Substitutions in a minibinder designed against RsbS

The target is the RsbT antagonist protein RsbS from Thermomonosporaceae.

Target sequence: MDRVPVLELDGVLLASIQTELTDATVVALQEDLLDRAAATGADGVVIDVSAVEVIDSYLARVLTEITLAVRMLAARTVVAGMRPAVAVTLVEMGLDLPGVETARSPAHALEMLARR

Starting binder sequence: MTLKEAYKELEKEIKEKKDNDAYALIESIGDGQLLAFEFSDGSFFAYYEKDPKQYYRFLKNDEELDEFEEELQ

The predicted pose of the binder on its target:
Amino acid sequence: MDRVPVLELDGVLLASIQTELTDATVVALQEDLLDRAAATGADGVVIDVSAVEVIDSYLARVLTEITLAVRMLAARTVVAGMRPAVAVTLVEMGLDLPGVETARSPAHALEMLARR
Amino acid sequence: MTLKEAYKELEKEIKEKKDNDAYALIESIGDGQLLAFEFSDGSFFAYYEKDPKQYYRFLKNDEELDEFEEELQ
């Protein structure tokens, strides 16, 4: 089973989505993020979607679920590198990622999390 | 104008600027939703929807985006 790597940098967790996720990979990512966030007391999670050219309702739902779970741990979620076509699709689906922040890049996301 | 129509304007600007690195920001403002597409030169294409009204504007920099956002409050 392929796993999305989760990196920890100064109290922030980073995951980069490189391909379309299978259901199993998605469940593993959610579990890994929650386990790591709880264990480290992370202040935030950065999800880099710059490699995502096309988004479907499944990936959009997964991002929402991750965001909600992270908020339950009193942490913030930043989605970085969203392509214009992806953003338009999310809005047309009515999935605006409630409670999530957006950033140009993972570096910008880390800056946002450091300043708040 | 609809989001689909606004996206056609965005695509024209991406092509004119030859900008393959534009990215999107989503924000809720004043009971509506703002999509701000930032180009590599620091300018923006902003689209705001508060059903049934839609607004869009090409903006030169962060300051103009801030001014646009204040208008939406």

Binding was never measured, and every structure and outcome described here is a computational prediction.

(1) The first variant is Y7I+D21W. Tyr7, in the binder's first helix, lies against the target's Pro84, Ala85 and Val88, while its loop residue Asp21 has no stable contact. If both substitutions are applied, binding is predicted to go down, and the starting design is retained. No reliable bound arrangement emerges. The β-branched isoleucine may suit the helix poorly, or the tryptophan may crowd the loop, but their effects cannot be separated.

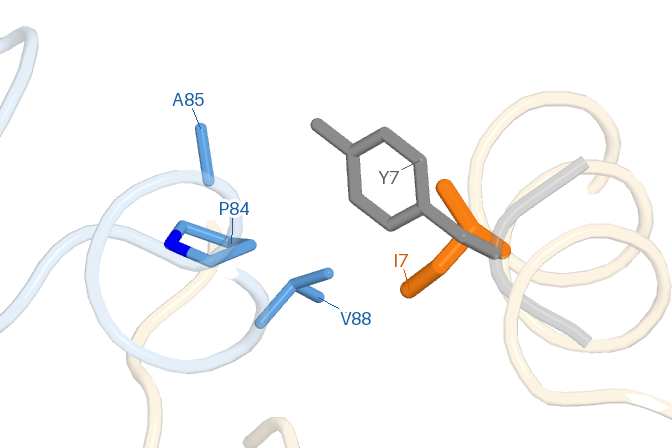
Y7I beside the target's Pro84, Ala85 and Val88, with the old side chain gray, the new one orange and target residues blue. Here and below, any dashes link polar atoms that lie close in one sampled model; the text follows the consensus of the predictions, so the two can differ.

(2) L25Y+I26L alters the binder's first strand, where Leu25 meets the target's Thr102 and Ala103, and Ile26 touches Met82 and hydrogen-bonds to Thr102 through the backbone. The pair is predicted to reduce affinity and is discarded. The binder can no longer be placed with confidence, possibly because reshaping adjacent side chains disturbs the strand's close approach to the target.

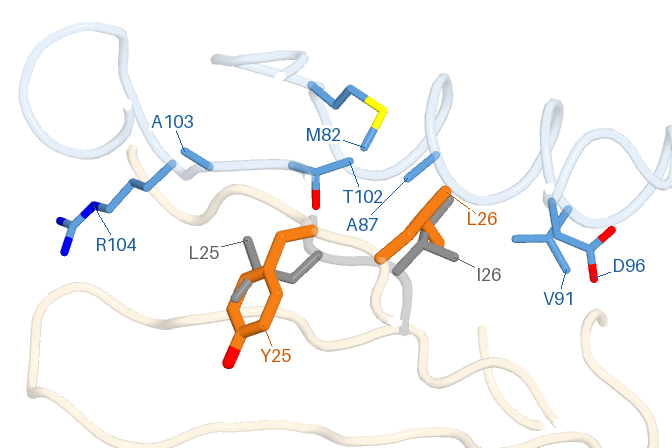
L25Y+I26L with target residues including Met82, Thr102 and Ala103.

(3) On the same binder strand, Y23A+S28H replaces a tyrosine that rests on the target's Arg104 and a serine without a lasting contact. Grafting the pair onto the starting design improves its modelled grip, making this the best design so far. Ala23 still touches the target's Arg104, while His28 reaches its Asp96 and forms a hydrogen bond. The longer polar side chain plausibly anchors this end of the strand, although removing the tyrosine's bulk may also help.

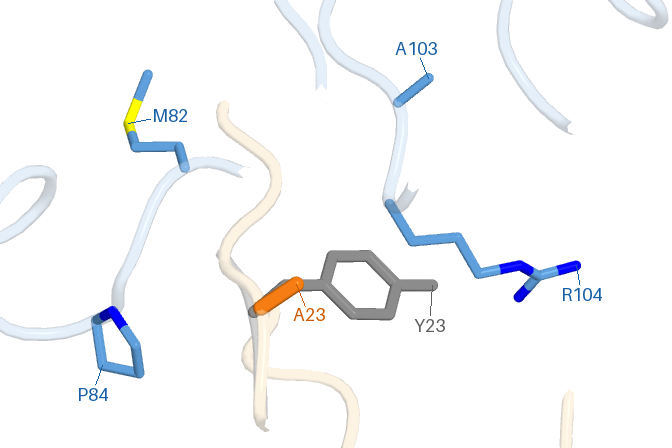
Y23A near the target's Met82, Pro84, Ala103 and Arg104.

(4) L35E+D62E changes Leu35, which contacts the target's Val91 from the binder's second strand, and Asp62, which grazes the target's Arg104 from the second helix. The expectation is that the pair weakens binding greatly, and it is dropped. No dependable complex is obtained. Burying a carboxylate against valine is the likelier cause, since the other substitution merely lengthens a peripheral acid.

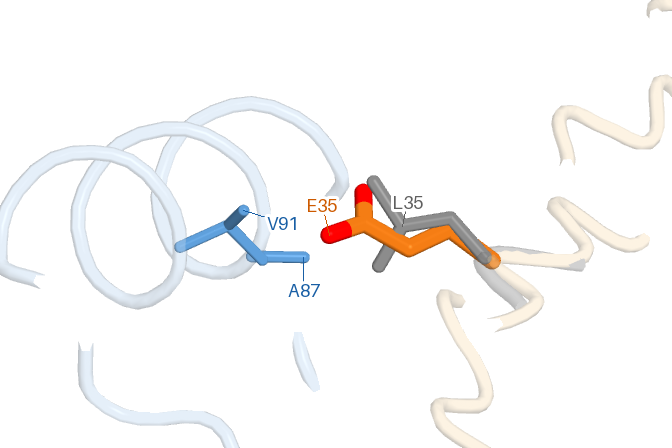
L35E beside the target's Ala87 and Val91.

(5) Q33M replaces a glutamine on the binder's second strand that only brushes the target's Val91 and Asp96. In this variant, predicted recognition of the target is about equal to that of the best design so far, so it is not adopted. Methionine settles against the target's Val91, but the nonpolar contact apparently adds little.

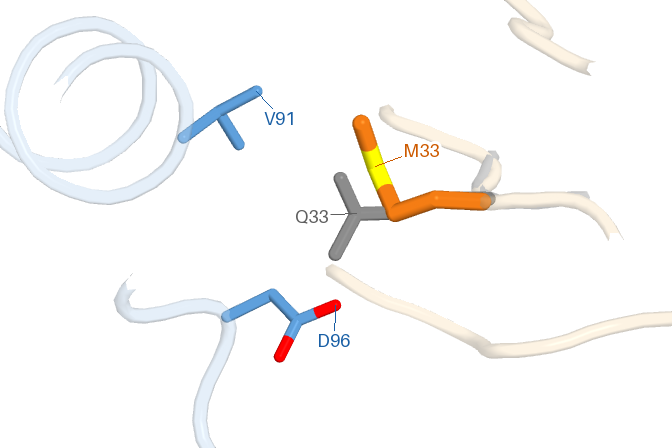
Q33M with the target's Val91 and Asp96.

(6) L25F places a ring where the binder's leucine meets the target's Thr102 and Ala103. It yields a binder predicted to grip less firmly than the best design so far, and leucine stays. Phe25 keeps those contacts and, like the binder's Phe44, now touches the target's Arg104, while the binder's Leu35 shifts from target Val91 to Val88. The rigid ring may nudge the binder out of its preferred seat.

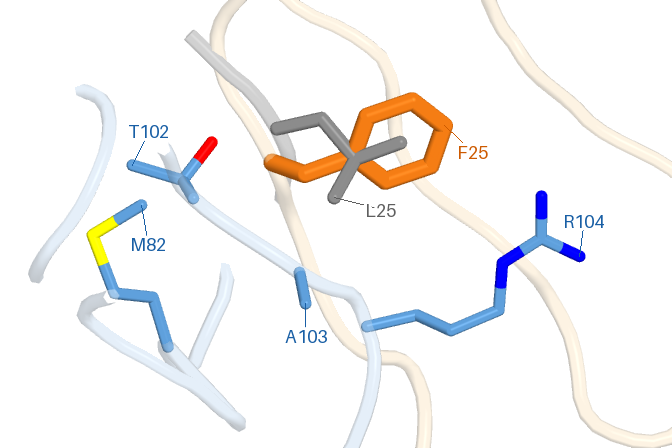
L25F with the target's Met82, Thr102, Ala103 and Arg104.

(7) K4E+Y7F alters the binder's first helix, where Lys4 lightly touches the target's Glu92 and Tyr7 covers its Pro84, Ala85 and Val88. With both applied, predicted binding stays roughly flat, and neither is kept. Glu4 has no steady partner, but Phe7 preserves the tyrosine's contacts, suggesting that the hydroxyl is dispensable. The binder's Asp21 and Glu38 gain backbone hydrogen bonds to the target's Arg104, without evident net benefit.

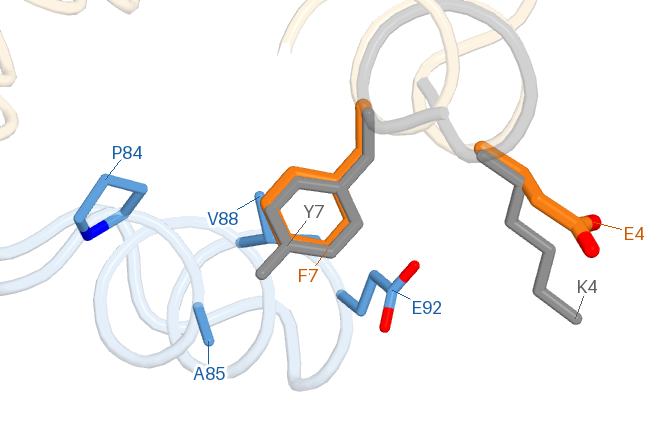
K4E+Y7F facing the target's Pro84, Ala85, Val88 and Glu92.

(8) F37A+E38D shortens neighbors on the binder's second strand: Phe37 sits against the target's Pro84 and Val88, and Glu38 forms a salt bridge with its Arg104. The pair is predicted to be affinity-reducing and is set aside. Asp38 maintains the bridge, whereas Ala37 loses touch with the target. Loss of the ring's hydrophobic surface is the probable cost, which new contacts from the binder's Leu3, Ile14 and Ile26 do not offset.

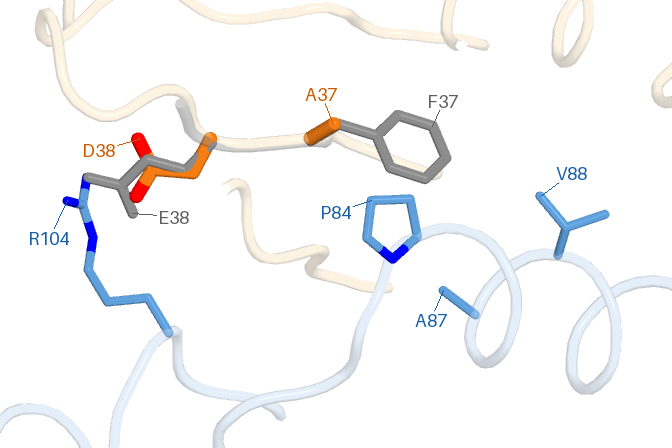
F37A+E38D with the target's Pro84, Ala87, Val88 and Arg104.

(9) A22V enlarges a binder loop residue that skims the target's Met82, Arg83 and Pro84. Adding it to the best design so far improves the computed grip, and it is carried forward. Val22 now nestles against the target's Pro84, probably filling space that alanine leaves open. The binder's Asp21 and Glu38 also gain backbone hydrogen bonds to the target's Arg104, although Glu38 loses its salt bridge.

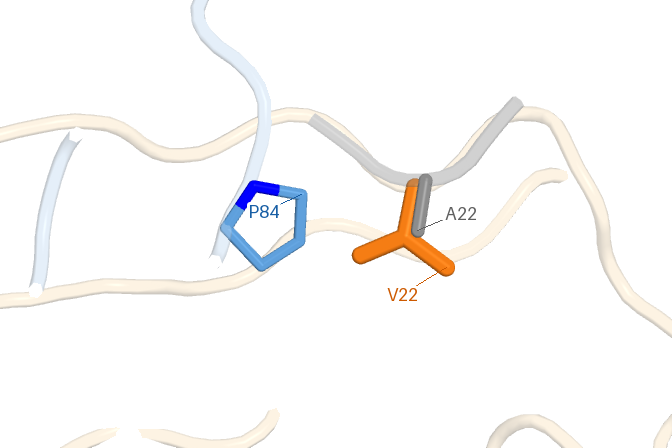
A22V beside the target's Pro84.

(10) L3Q introduces an amide into the binder's first helix, where leucine leans on the target's Val88 and Val91. The prediction is that it weakens binding, so Leu3 remains. Glutamine makes only glancing contact with the target's Val91 and Glu92, consistent with a polar group being a poor cover for these valines.

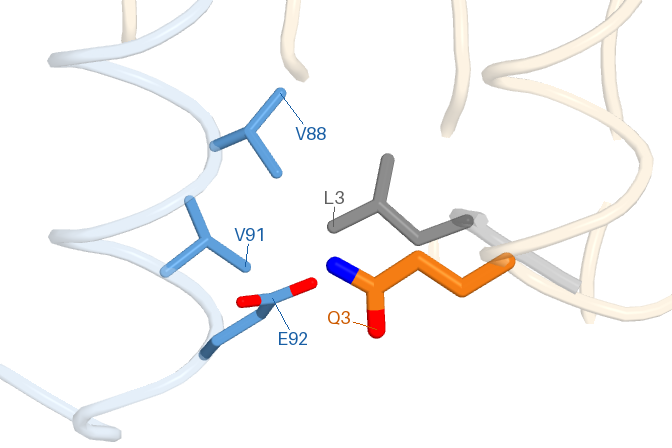
L3Q with the target's Val88, Val91 and Glu92.

(11) L25M+F39M replaces the binder's Leu25, next to the target's Thr102 and Ala103, and its second-strand Phe39, which just reaches the target's Arg104. Modelled recognition is poorer than in the best design so far, and the variant is dropped. Met25 keeps the leucine's contacts, while Met39 has no steady partner. Despite added polar interactions, the binder's Ala24 and Leu35 lose packing against the target's Met82 and Val91, respectively. Phe39 may help support the binder's sheet, though either substitution could be responsible.

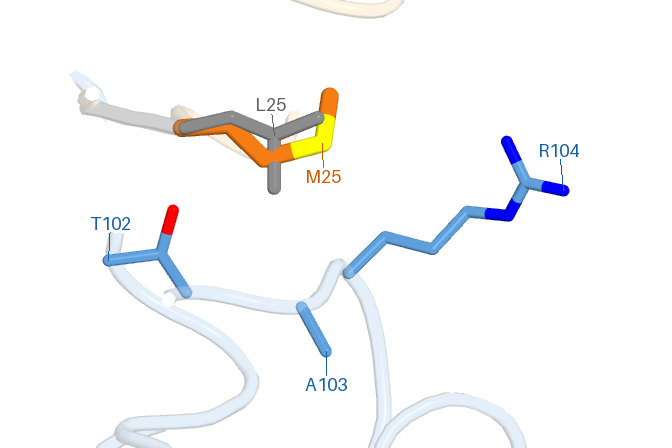
L25M near the target's Thr102, Ala103 and Arg104.

(12) L25F+F39V changes the same binder residues, with the same initial contacts. It yields a binder expected to grip far less firmly than the best design so far, and is discarded. Phe25 again extends to the target's Arg104, while Val39 falls out of contact. The binder's Tyr7 leaves target Ala85, and its Asp21 and Glu38 lose their backbone hydrogen bonds to Arg104, though the Glu38 salt bridge returns. The decline exceeds that for L25F alone, implicating F39V, although the parent design now also carries Val22.

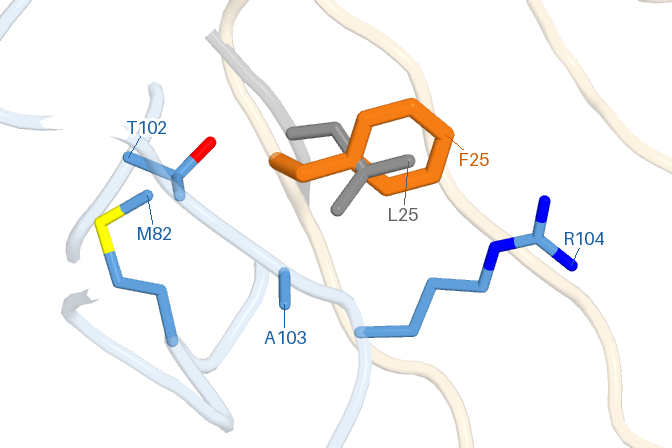
L25F alongside the target's Met82, Thr102, Ala103 and Arg104.

(13) K4R+Q33V replaces the binder's Lys4 and Gln33, which at this stage contact the target's Glu92 and Val91, respectively. If both are applied, binding is predicted to go up, and this becomes the best design so far. Arg4 forms a salt bridge with the target's Glu92, and Val33 rests against its Asp96. The binder's His28 also reaches target Pro98, and its Glu38 regains the bridge to Arg104. Arginine's reach and valine's preference for strands could both contribute.

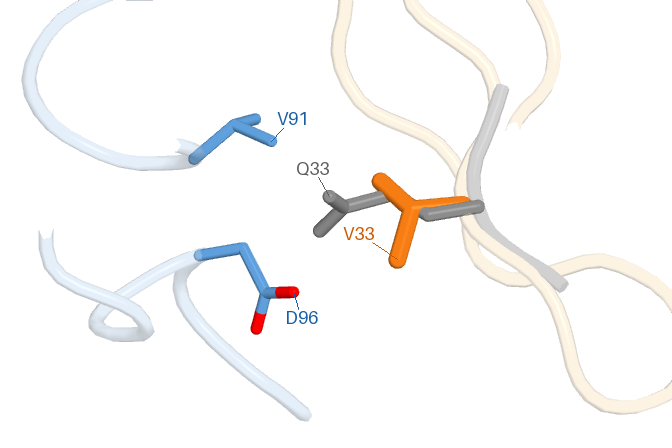
Q33V with the target's Val91 and Asp96.

(14) K8E+L25R reverses the charge of the binder's Lys8, a first-helix residue with no regular target contact, and replaces its Leu25 beside the target's Thr102 and Ala103. The pair is computed to be roughly affinity-neutral and is not retained. Glu8 likewise finds no partner, while Arg25 preserves the leucine's contacts and extends to the target's His108. The binder's Ile26 gains contact with target Asp96, but its Asp21 loses a salt bridge to Arg104, so gains and losses may cancel.

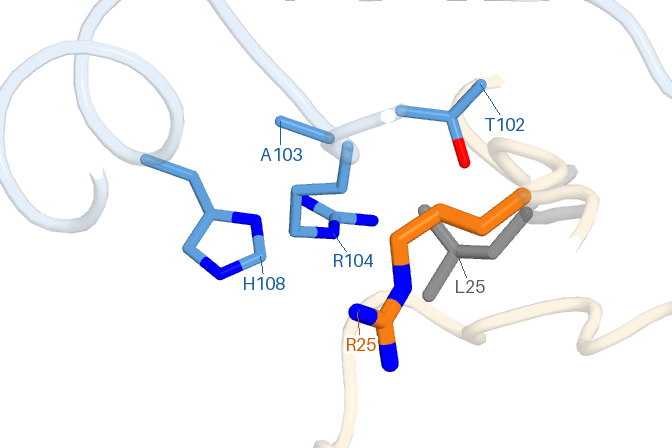
L25R with the target's Thr102, Ala103, Arg104 and His108.

(15) Y7L+L10V trims the binder's first helix, where Tyr7 spans the target's Pro84, Ala85 and Val88, and Leu10 adjoins Pro84. Grafting the pair onto the best design so far leaves its predicted grip essentially unchanged, and it is not adopted. Both smaller residues keep these contacts, although the binder's Ala24 loses packing against target Met82. Hydrophobic coverage therefore seems to matter more at position 7 than aromaticity.

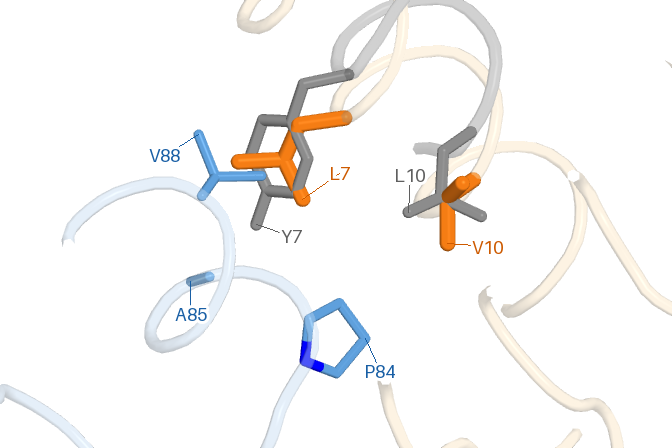
Y7L+L10V against the target's Pro84, Ala85 and Val88.

(16) L25R alone replaces the binder leucine that meets the target's Thr102 and Ala103. It is expected to leave binding about the same, so Leu25 is retained. Arginine keeps those contacts and the binder's Ile26 gains target Asp96, while its Asp21 loses both the hydrogen bond and the salt bridge to Arg104. Unlike a rigid ring, arginine's flexible stem can probably stand in for leucine while directing its charge toward solvent.

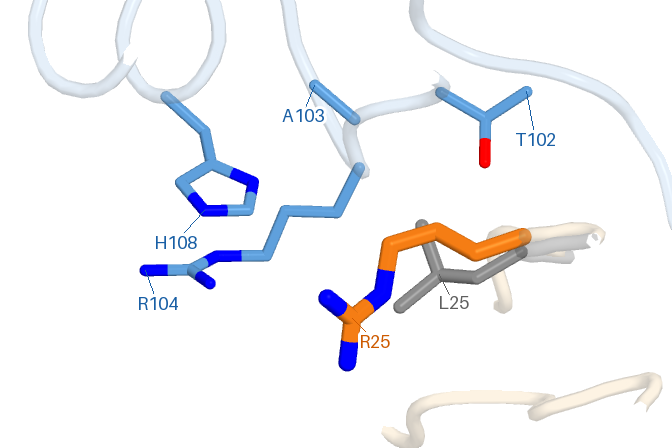
L25R near the target's Thr102, Ala103, Arg104 and His108.

The best design overall is variant 13, which carries K4R+A22V+Y23A+S28H+Q33V. Its interface is modelled with confidence, and it is predicted to bind far better than the starting design.

Final binder sequence: MTLREAYKELEKEIKEKKDNDVAALIEHIGDGVLLAFEFSDGSFFAYYEKDPKQYYRFLKNDEELDEFEEELQ

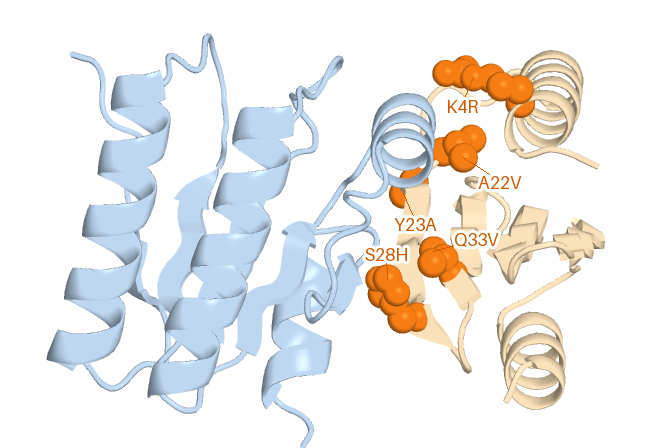
The final complex, with the target pale blue, the binder pale orange and side chains that differ from the start as orange spheres.

The predictions favor hydrophobic cover for the target's Pro84, Ala85, Val88 and Val91, supplied by the binder's Leu3, Tyr7, Leu10, Val22, Leu35 and Phe37. Valine is preferred to alanine at position 22, while position 7 appears to accept phenylalanine or leucine. Alongside this patch, the binder's Ala24 and Ile26 make backbone hydrogen bonds to the target's Met82 and Thr102, with leucine or arginine suiting position 25 between them. Around the rim, the favored design pairs its Arg4 with target Glu92, its His28 and Val33 with Asp96, and its acidic Asp21 and Glu38 with Arg104, beside a small Ala23. The predictions argue against glutamine at binder position 3 and an aromatic ring at 25. Less directly, since these changes occur only in pairs, they discourage a charge at 35 and removal of the rings at 37 and 39.